# Designing a minibinder for SixA

The target is the bacterial phosphohistidine phosphatase SixA.

Target sequence: MQLYFLRHGEADWPDWKKSDDERPLTKPGKKEMHEVGAFLARLKVRPDLILTSPLPRASQTAEIAAEHLKSKCREDKRLAPGFGPAELEELSRKYSVESLMVVGHEPDFTKTISALTGASLKLSKAGVALVDVDLSSRKGRLLWLFPPKVTKK

Starting binder sequence: QSDVEVFVELFVDLLKKFGGSSDPEELIRQAREAAREAIDGRARIRVEVMFETWLAANLNSNVDFEAFREQFRKILVVLLEDAEEDEEDDQ

Predicted complex (target, then binder):
């Protein structure tokens, strides 16, 4: 299974007055996600399904990505903070697809990729990683990783 | 795009040597030199970021070099196409 990890975009609001979980993408964060989405589309990235954390910053990231990639997008609470290898296994059983994009949070994604591949990495906001996962062995190979600044012309 | 293919193969060869190298800093220097010789301008910066990001991520992991070659080549082609468009705009 091809598994894309997409970390939510920029959501840092200096004067945020509501619950932290309600923070949406900033205007620059949305702009950057359109650049990332367009770049992924040029790479011919076409996940069969996009699953996202229900937190607004993640769901907004996923909607922008889905728009560019022409993919179905769905929320799944397993991608909320606390996501790990066990939740990934549950998702892979529930959604039988050949390619999946998950949208969520750090440090969950870095820890999960490390558990699958042994890679030591840091996934920036709006950053993307591709892992080829063998579901039977629960092992993966990191195929590529890039921060959003690679997607800017 | 013979230069793209030559560059991809050079980078794959350097990555294959990295995990077993007695001098990993020399391999990093060779990779940077290769990028500077093959790619100019803004595309070089984007390619260097890709390469450094990937090296940092894979220093301690197994790499499928055939799958890596295929995926990395796709990314490099897009980055180099962007650079060609910018050069045409300057003419």
């Amino acid at each position: 299974m091809q598994l894309y990890f997409l970390r939510h975009g920029e959501a840092d609001w200096p004067d945020w007055k509501k619950s932290d979980d309600e923070r949406p993408l900033t205007k620059p964060g949305k702009k950057e996600m359109h650049e990332v989405g367009a770049f992924l589309a040029r790479l011919k990235v076409r996940p069969d399904l996009i699953l996202t954390s229900p937190l607004p910053r993640a769901s907004q990231t996923a909607e922008i990505a889905a728009e560019h990639l022409k993919s179905k997008c769905r929320e799944d609470k397993r991608l909320a903070p606390g996501f790990g290898p066990a939740e990934l296994e549950e998702l892979s059983r529930k959604y039988s697809v050949e390619s999946l994009m998950v949208v969520g949070h750090e440090p969950d994604f870095t820890k999960t990729i490390s558990a699958l591949t042994g890679a030591s990495l840091k996934l920036s906001k709006a950053g993307v990683a591709l892992v080829d996962v063998d579901l039977s062995s629960r092992k993966g190979r990191l195929l590529w990783l890039f921060p959003p600044k690679v997607t800017k012309k | 795009q013979s230069d793209v293919e030559v560059f991809v193969e050079l980078f794959v060869d350097l990555l294959k040597k990295f995990g077993g190298s007695s001098d990993p800093e020399e391999l990093i220097r060779q990779a940077r030199e290769a990028a500077r010789e093959a790619i100019d301008g803004r595309a070089r910066i984007r390619v260097e970021v890709m390469f450094e990001t990937w090296l940092a991520a894979n220093l301690n992991s197994n790499v499928d070099f055939e799958a890596f070659r295929e995926q990395f080549r796709k990314i490099l082609v897009v980055l180099l196409e962007d650079a060609e468009e910018d050069e045409e705009d300057d003419q």

All structures and binding effects described here come from computational prediction, not from measurement.

## Step 1

How does p.Val78Ile, in the binder's helix 4, compare with the starting design?

Prediction: It outperforms the start in silico and becomes the running best. Like valine, isoleucine rests against the target's Phe39, Arg42 and Leu43. The partners are unchanged, so the extra carbon probably fills this largely hydrophobic patch more snugly.

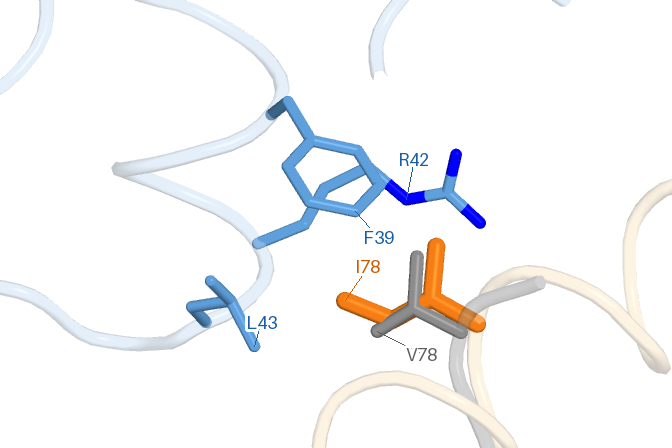
The p.Val78Ile swap, with the old side chain in gray, the new one in orange and the target's Phe39, Arg42 and Leu43 in blue. The close-ups each come from a single predicted structure, whose polar contacts are dashed; only those that persist from model to model count as bonds in the text.

## Step 2

What does p.Lys74Met do in helix 4?

Prediction: The predicted effect is strongly negative, and the running best stands. Lys74 only grazes the target's Leu43, yet with methionine no reliable binding arrangement emerges. So light a contact does not explain the loss, though removing the charge may matter.

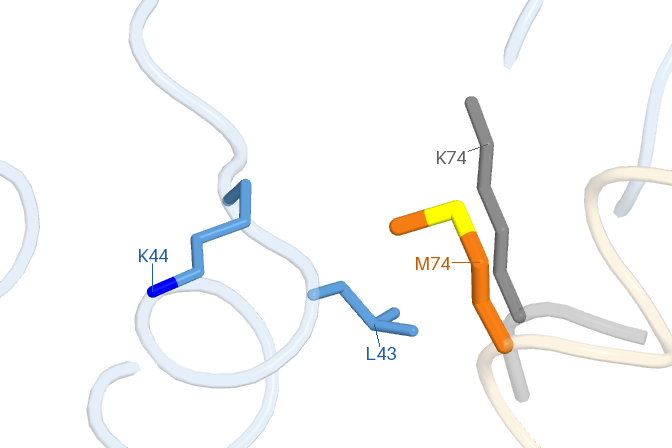
The p.Lys74Met swap beside the target's Leu43 and Lys44.

## Step 3

How does p.Met50Trp fare in helix 3?

Prediction: This is a better predicted binder, and the swap is kept. Met50 touches the target's Val150, while tryptophan reaches Phe146 as well, its broad ring plausibly covering more hydrophobic surface. Elsewhere, binder Ala57 gains contact with the target's Leu145 but loses a backbone hydrogen bond to Ser120, and binder Ile75 leaves the target's Trp144.

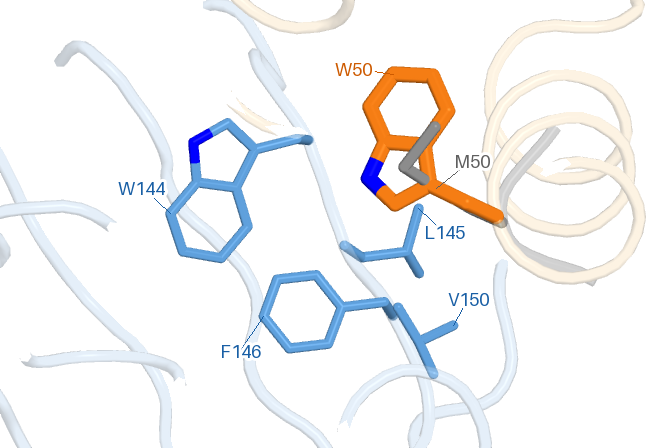
The p.Met50Trp swap with the target's Trp144, Leu145, Phe146 and Val150.

## Step 4

What follows from p.Thr53Ala in helix 3?

Prediction: The variant underperforms badly in silico and is dropped. Alanine still meets threonine's target partners, Leu145 and Pro147, but binder Val49 loses Pro147. The smaller side chain may leave this area too loosely filled.

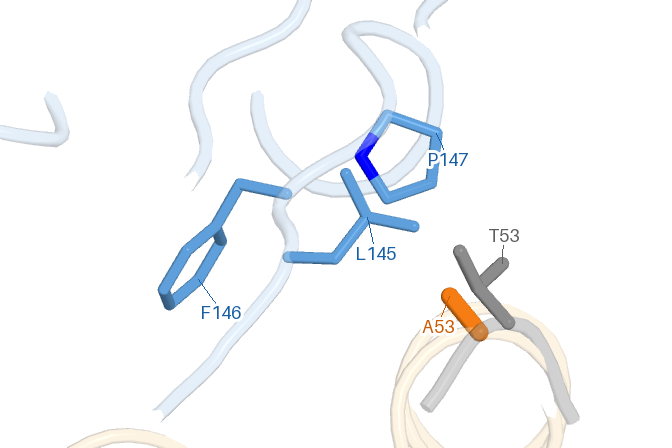
The p.Thr53Ala swap near the target's Leu145, Phe146 and Pro147.

## Step 5

What is the effect of p.Asn58His in helix 3?

Prediction: The predicted effect is positive, and His58 joins Ile78 and Trp50 in the running best. Asparagine hardly reaches the target's Leu142, whereas histidine lies against it and hydrogen-bonds to its backbone. A polar ring seems to suit this strand by offering both interactions together. Binder Arg46 also gains packing against the target's Lys152.

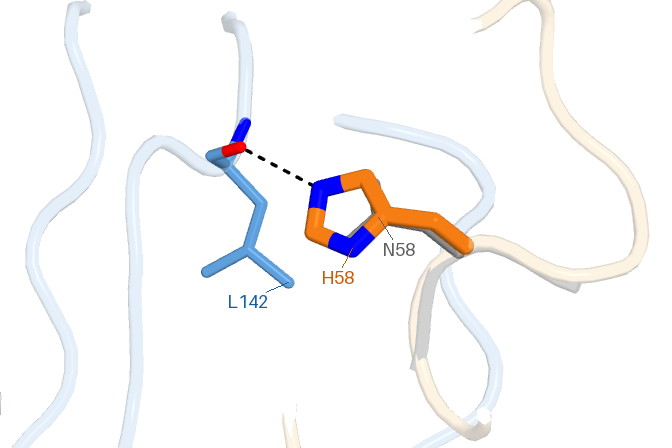
The p.Asn58His swap next to the target's Leu142.

## Step 6

How does p.Trp50Leu compare with the running best?

Prediction: It is a much poorer predicted binder, so Trp50 stays. Tryptophan now sits against the target's Trp144, Phe146 and Val150, while leucine only brushes Leu145, Phe146 and Val150. Binder Ser61 picks up the target's Ala119, but binder Ala57 loses Leu145. With methionine also behind tryptophan, this site appears to need ring bulk as well as hydrophobicity.

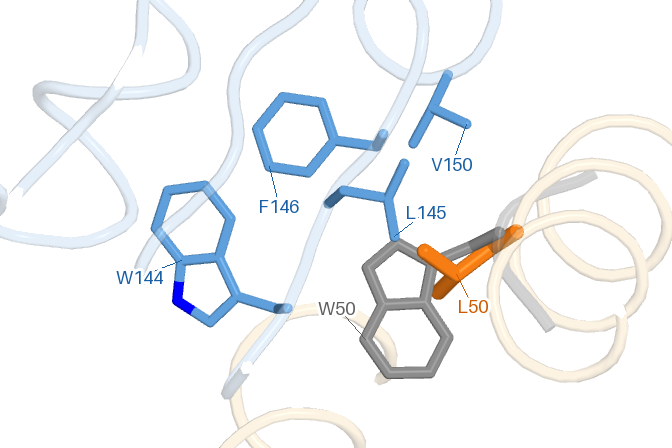
The p.Trp50Leu swap among the target's Trp144, Leu145, Phe146 and Val150.

## Step 7

What does p.Thr53Ala do now that His58 is present?

Prediction: The predicted effect is again strongly negative, and Thr53 remains. Alanine holds the target's Pro147 but releases Leu145. Binder Val49, Trp50 and Ala57 lose Pro147, Trp144 and Leu145, respectively, suggesting that threonine helps seat this whole face of helix 3.

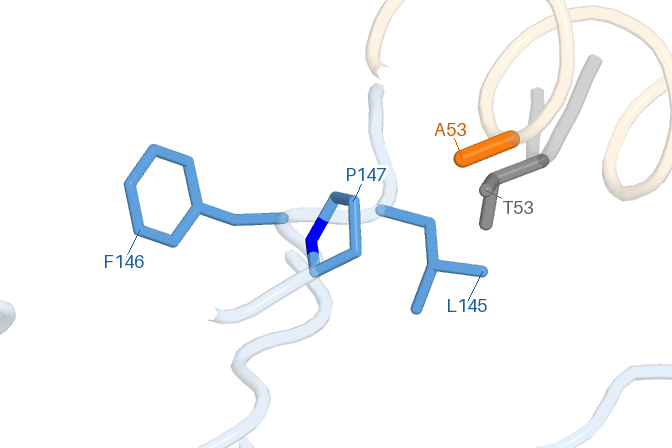
The p.Thr53Ala swap beside the target's Leu145, Phe146 and Pro147.

## Step 8

How does p.Phe68Leu fare in helix 4?

Prediction: It underperforms the running best by a wide margin in silico and is discarded. Phe68 has no consistent contact with the target, yet the leucine variant cannot be placed with confidence. Interface contacts do not explain this; the ring may support the binder's own fold.

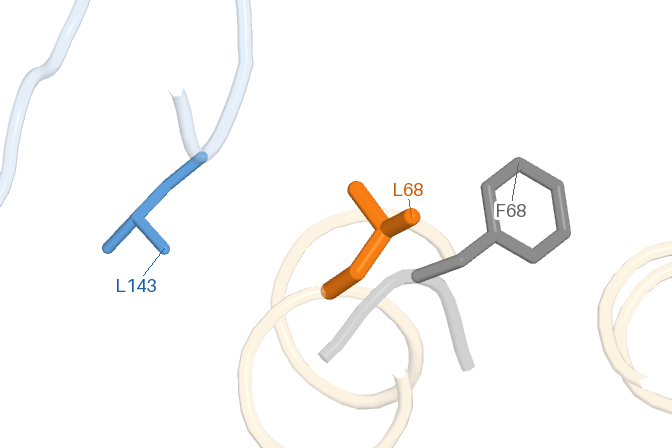
The p.Phe68Leu swap near the target's Leu143.

## Step 9

What happens with p.Leu79Phe in helix 4?

Prediction: The result is a poorer predicted binder, and Leu79 is retained. Both side chains touch the target's Phe39. The binder's own Arg42 gains contacts with the target's Lys152 backbone and Lys153, but binder Arg46, Val49 and Trp50 lose packing against Lys152, Pro147 and Trp144, respectively. The larger ring may nudge helix 3 out of position.

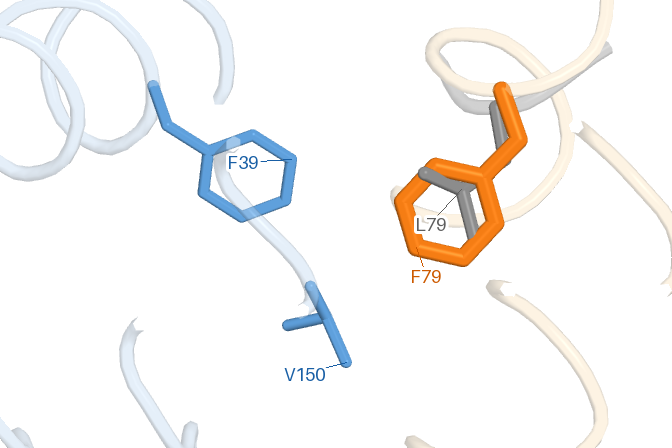
The p.Leu79Phe swap with the target's Phe39 and Val150.

## Step 10

Where does p.Thr53Ser stand against the running best?

Prediction: It underperforms in silico and is set aside. Serine keeps the target's Leu145 but loses Pro147, while binder Ala57 gains Leu121. Serine preserves threonine's hydroxyl and costs less than alanine, so both the hydroxyl and the methyl group may contribute to the fit.

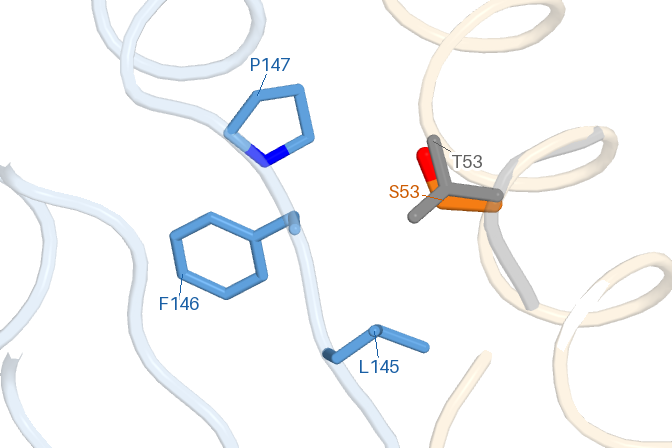
The p.Thr53Ser swap alongside the target's Leu145, Phe146 and Pro147.

## Step 11

What comes of p.Arg46Tyr in helix 3?

Prediction: The predicted effect is sharply negative, so Arg46 stays. Arginine hydrogen-bonds to the backbone of the target's Val150 and Lys152 and lies against Lys152. With tyrosine, the modelled placement becomes uncertain. A stiff ring with a single hydroxyl probably cannot replace arginine's flexible reach and multiple donors.

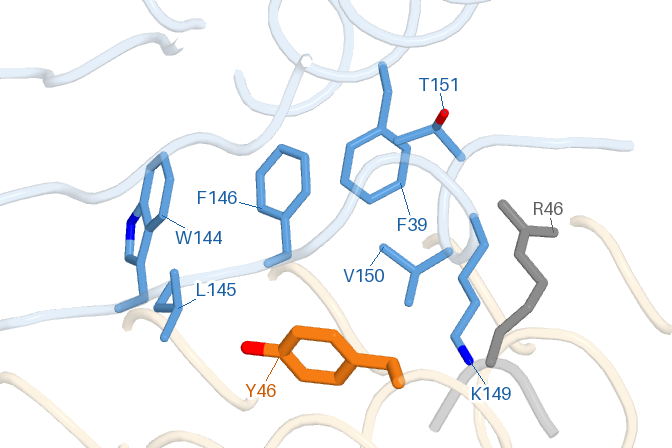
The p.Arg46Tyr swap, with target residues including Phe146, Lys149, Val150 and Thr151.

## Step 12

How does the design respond to p.Ile75Ser in helix 4?

Prediction: It becomes a far poorer predicted binder, and the swap is dropped. Ile75 nestles among the target's Phe39, Leu43 and Phe146, while the serine variant finds no dependable position on the target. A small polar side chain likely leaves this hydrophobic cluster unfilled.

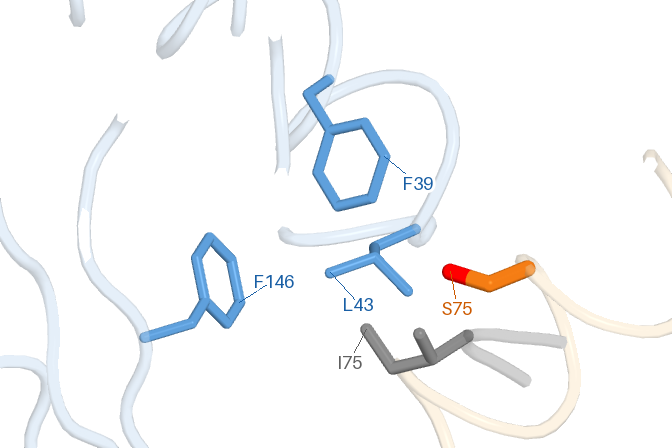
The p.Ile75Ser variant laid onto the earlier design's pose, with the target's Phe39, Leu43 and Phe146.

## Step 13

What is the outcome of p.Lys74Trp?

Prediction: The variant heavily underperforms in silico, leaving the running best unchanged. Where lysine skims the target's Leu43, tryptophan hydrogen-bonds to that residue's backbone and presses against Leu43 and Lys44. Binder Ala57 gains the target's Leu121, and binder Ile78 a backbone hydrogen bond to the target's Arg42. However, binder Trp50 loses Trp144 and binder Ile75 loses Phe146, so new contacts at the edge may come at the center's expense.

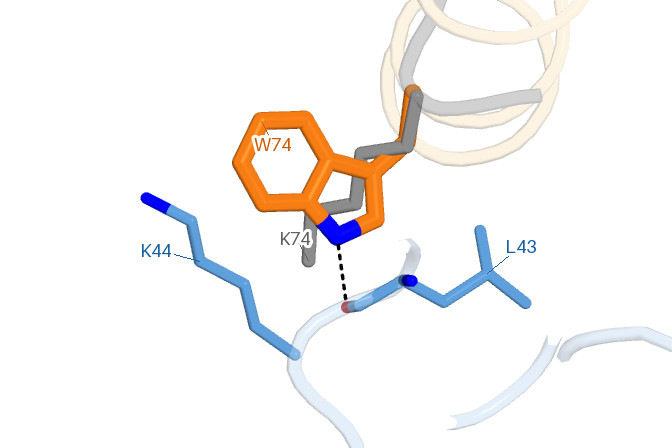
The p.Lys74Trp swap by the target's Leu43 and Lys44.

## Step 14

How does p.Lys74Leu compare?

Prediction: The predicted effect is negative, and Lys74 is kept. Leucine touches the target's Leu43 as lightly as lysine does, while binder Arg46 and Trp50 lose packing against the target's Lys152 and Trp144. Methionine, tryptophan and leucine all replace a charge with a hydrophobic group, which suggests that this peripheral position prefers to stay polar.

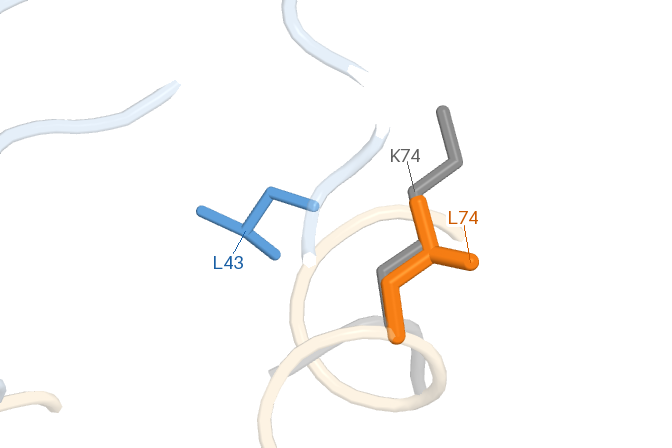
The p.Lys74Leu swap next to the target's Leu43.

## Step 15

What does p.Asp82Gln do in helix 4?

Prediction: This is a much poorer predicted binder, so Asp82 remains. Aspartate forms salt bridges with the target's Arg42 and Lys153 and also rests against Lys153. The glutamine variant yields no trustworthy arrangement, probably because a neutral amide cannot replace the charge pairing.

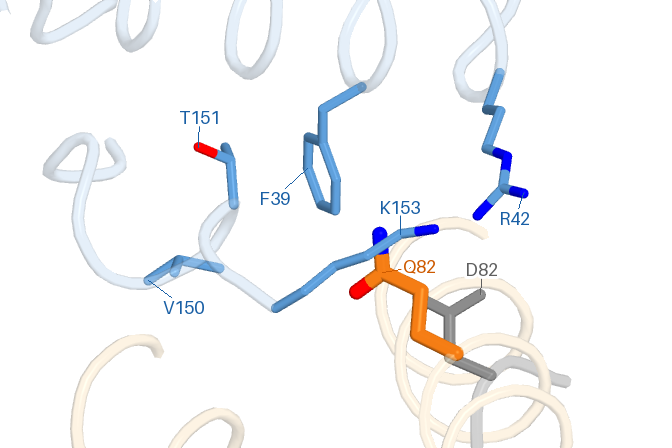
The p.Asp82Gln swap, with target residues including Phe39, Arg42 and Lys153.

## Step 16

How does p.Asp82Met fare?

Prediction: It underperforms severely in silico and is not carried forward. Methionine trades the salt bridges for packing against the target's Phe39, Arg42 and Leu43, plus a backbone hydrogen bond to that arginine. Binder Glu85 now pairs with the target's Arg42, and binder Arg42 and Asp86 touch Lys153. Meanwhile, binder Arg46, Trp50 and Trp54 lose packing against the target's Lys152, Val150 and Trp144, respectively. As with glutamine, removing the negative charge seems to unsettle the wider interface.

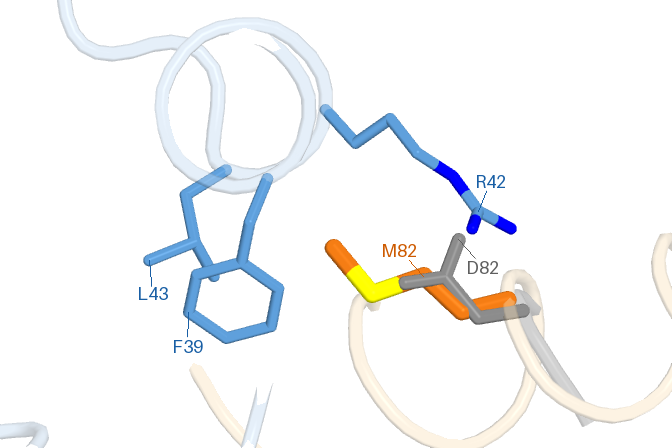
The p.Asp82Met swap, with the old binder laid onto the new pose and the target's Phe39, Arg42 and Leu43 drawn.

## The final design

The best design overall comes from step 5 and carries p.Val78Ile, p.Met50Trp and p.Asn58His. It far outperforms the start in silico, and its predicted interface is confident.

Final binder sequence: QSDVEVFVELFVDLLKKFGGSSDPEELIRQAREAAREAIDGRARIRVEVWFETWLAAHLNSNVDFEAFREQFRKILVILLEDAEEDEEDDQ

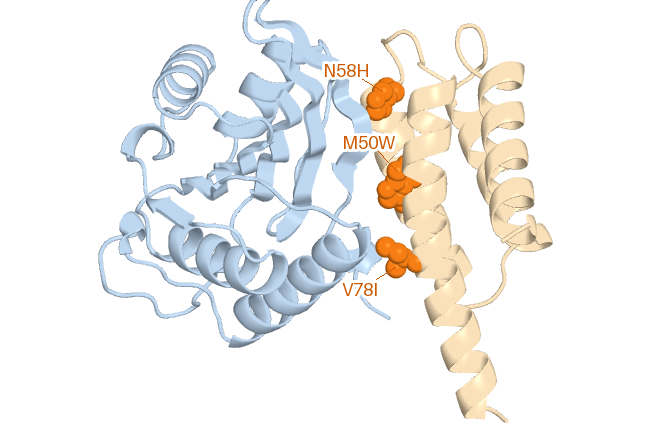
The whole final complex, with the target in pale blue, the binder in pale orange and the side chains that differ from the start as orange spheres.

## What SixA wants from a binder

The predictions favor a well-filled hydrophobic center. On binder helix 3, that means a large aromatic ring at position 50 against the target's Trp144, Phe146 and Val150, and threonine at 53 against Leu145 and Pro147. On helix 4, it means the branched side chains of Ile75, Ile78 and Leu79 over the target patch around Phe39 and Leu43.

Around that center, they favor polar anchors: binder Arg46 and His58 bonding to the target's backbone, and a negative charge at position 82 facing the target's Arg42 and Lys153. Binder Val49, Trp54, Ala57 and Gln71 add packing, and Asp64, Glu81 and Glu85 add salt bridges, although none of these positions is varied here.

The predictions argue against shrinking binder residues 50, 53 or 75, putting an aromatic ring at 46 or 79, and neutralizing Asp82. They also favor keeping Phe68 and Lys74, even though these make little or no contact with the target. Extra contacts are expected to help only when the central packing holds.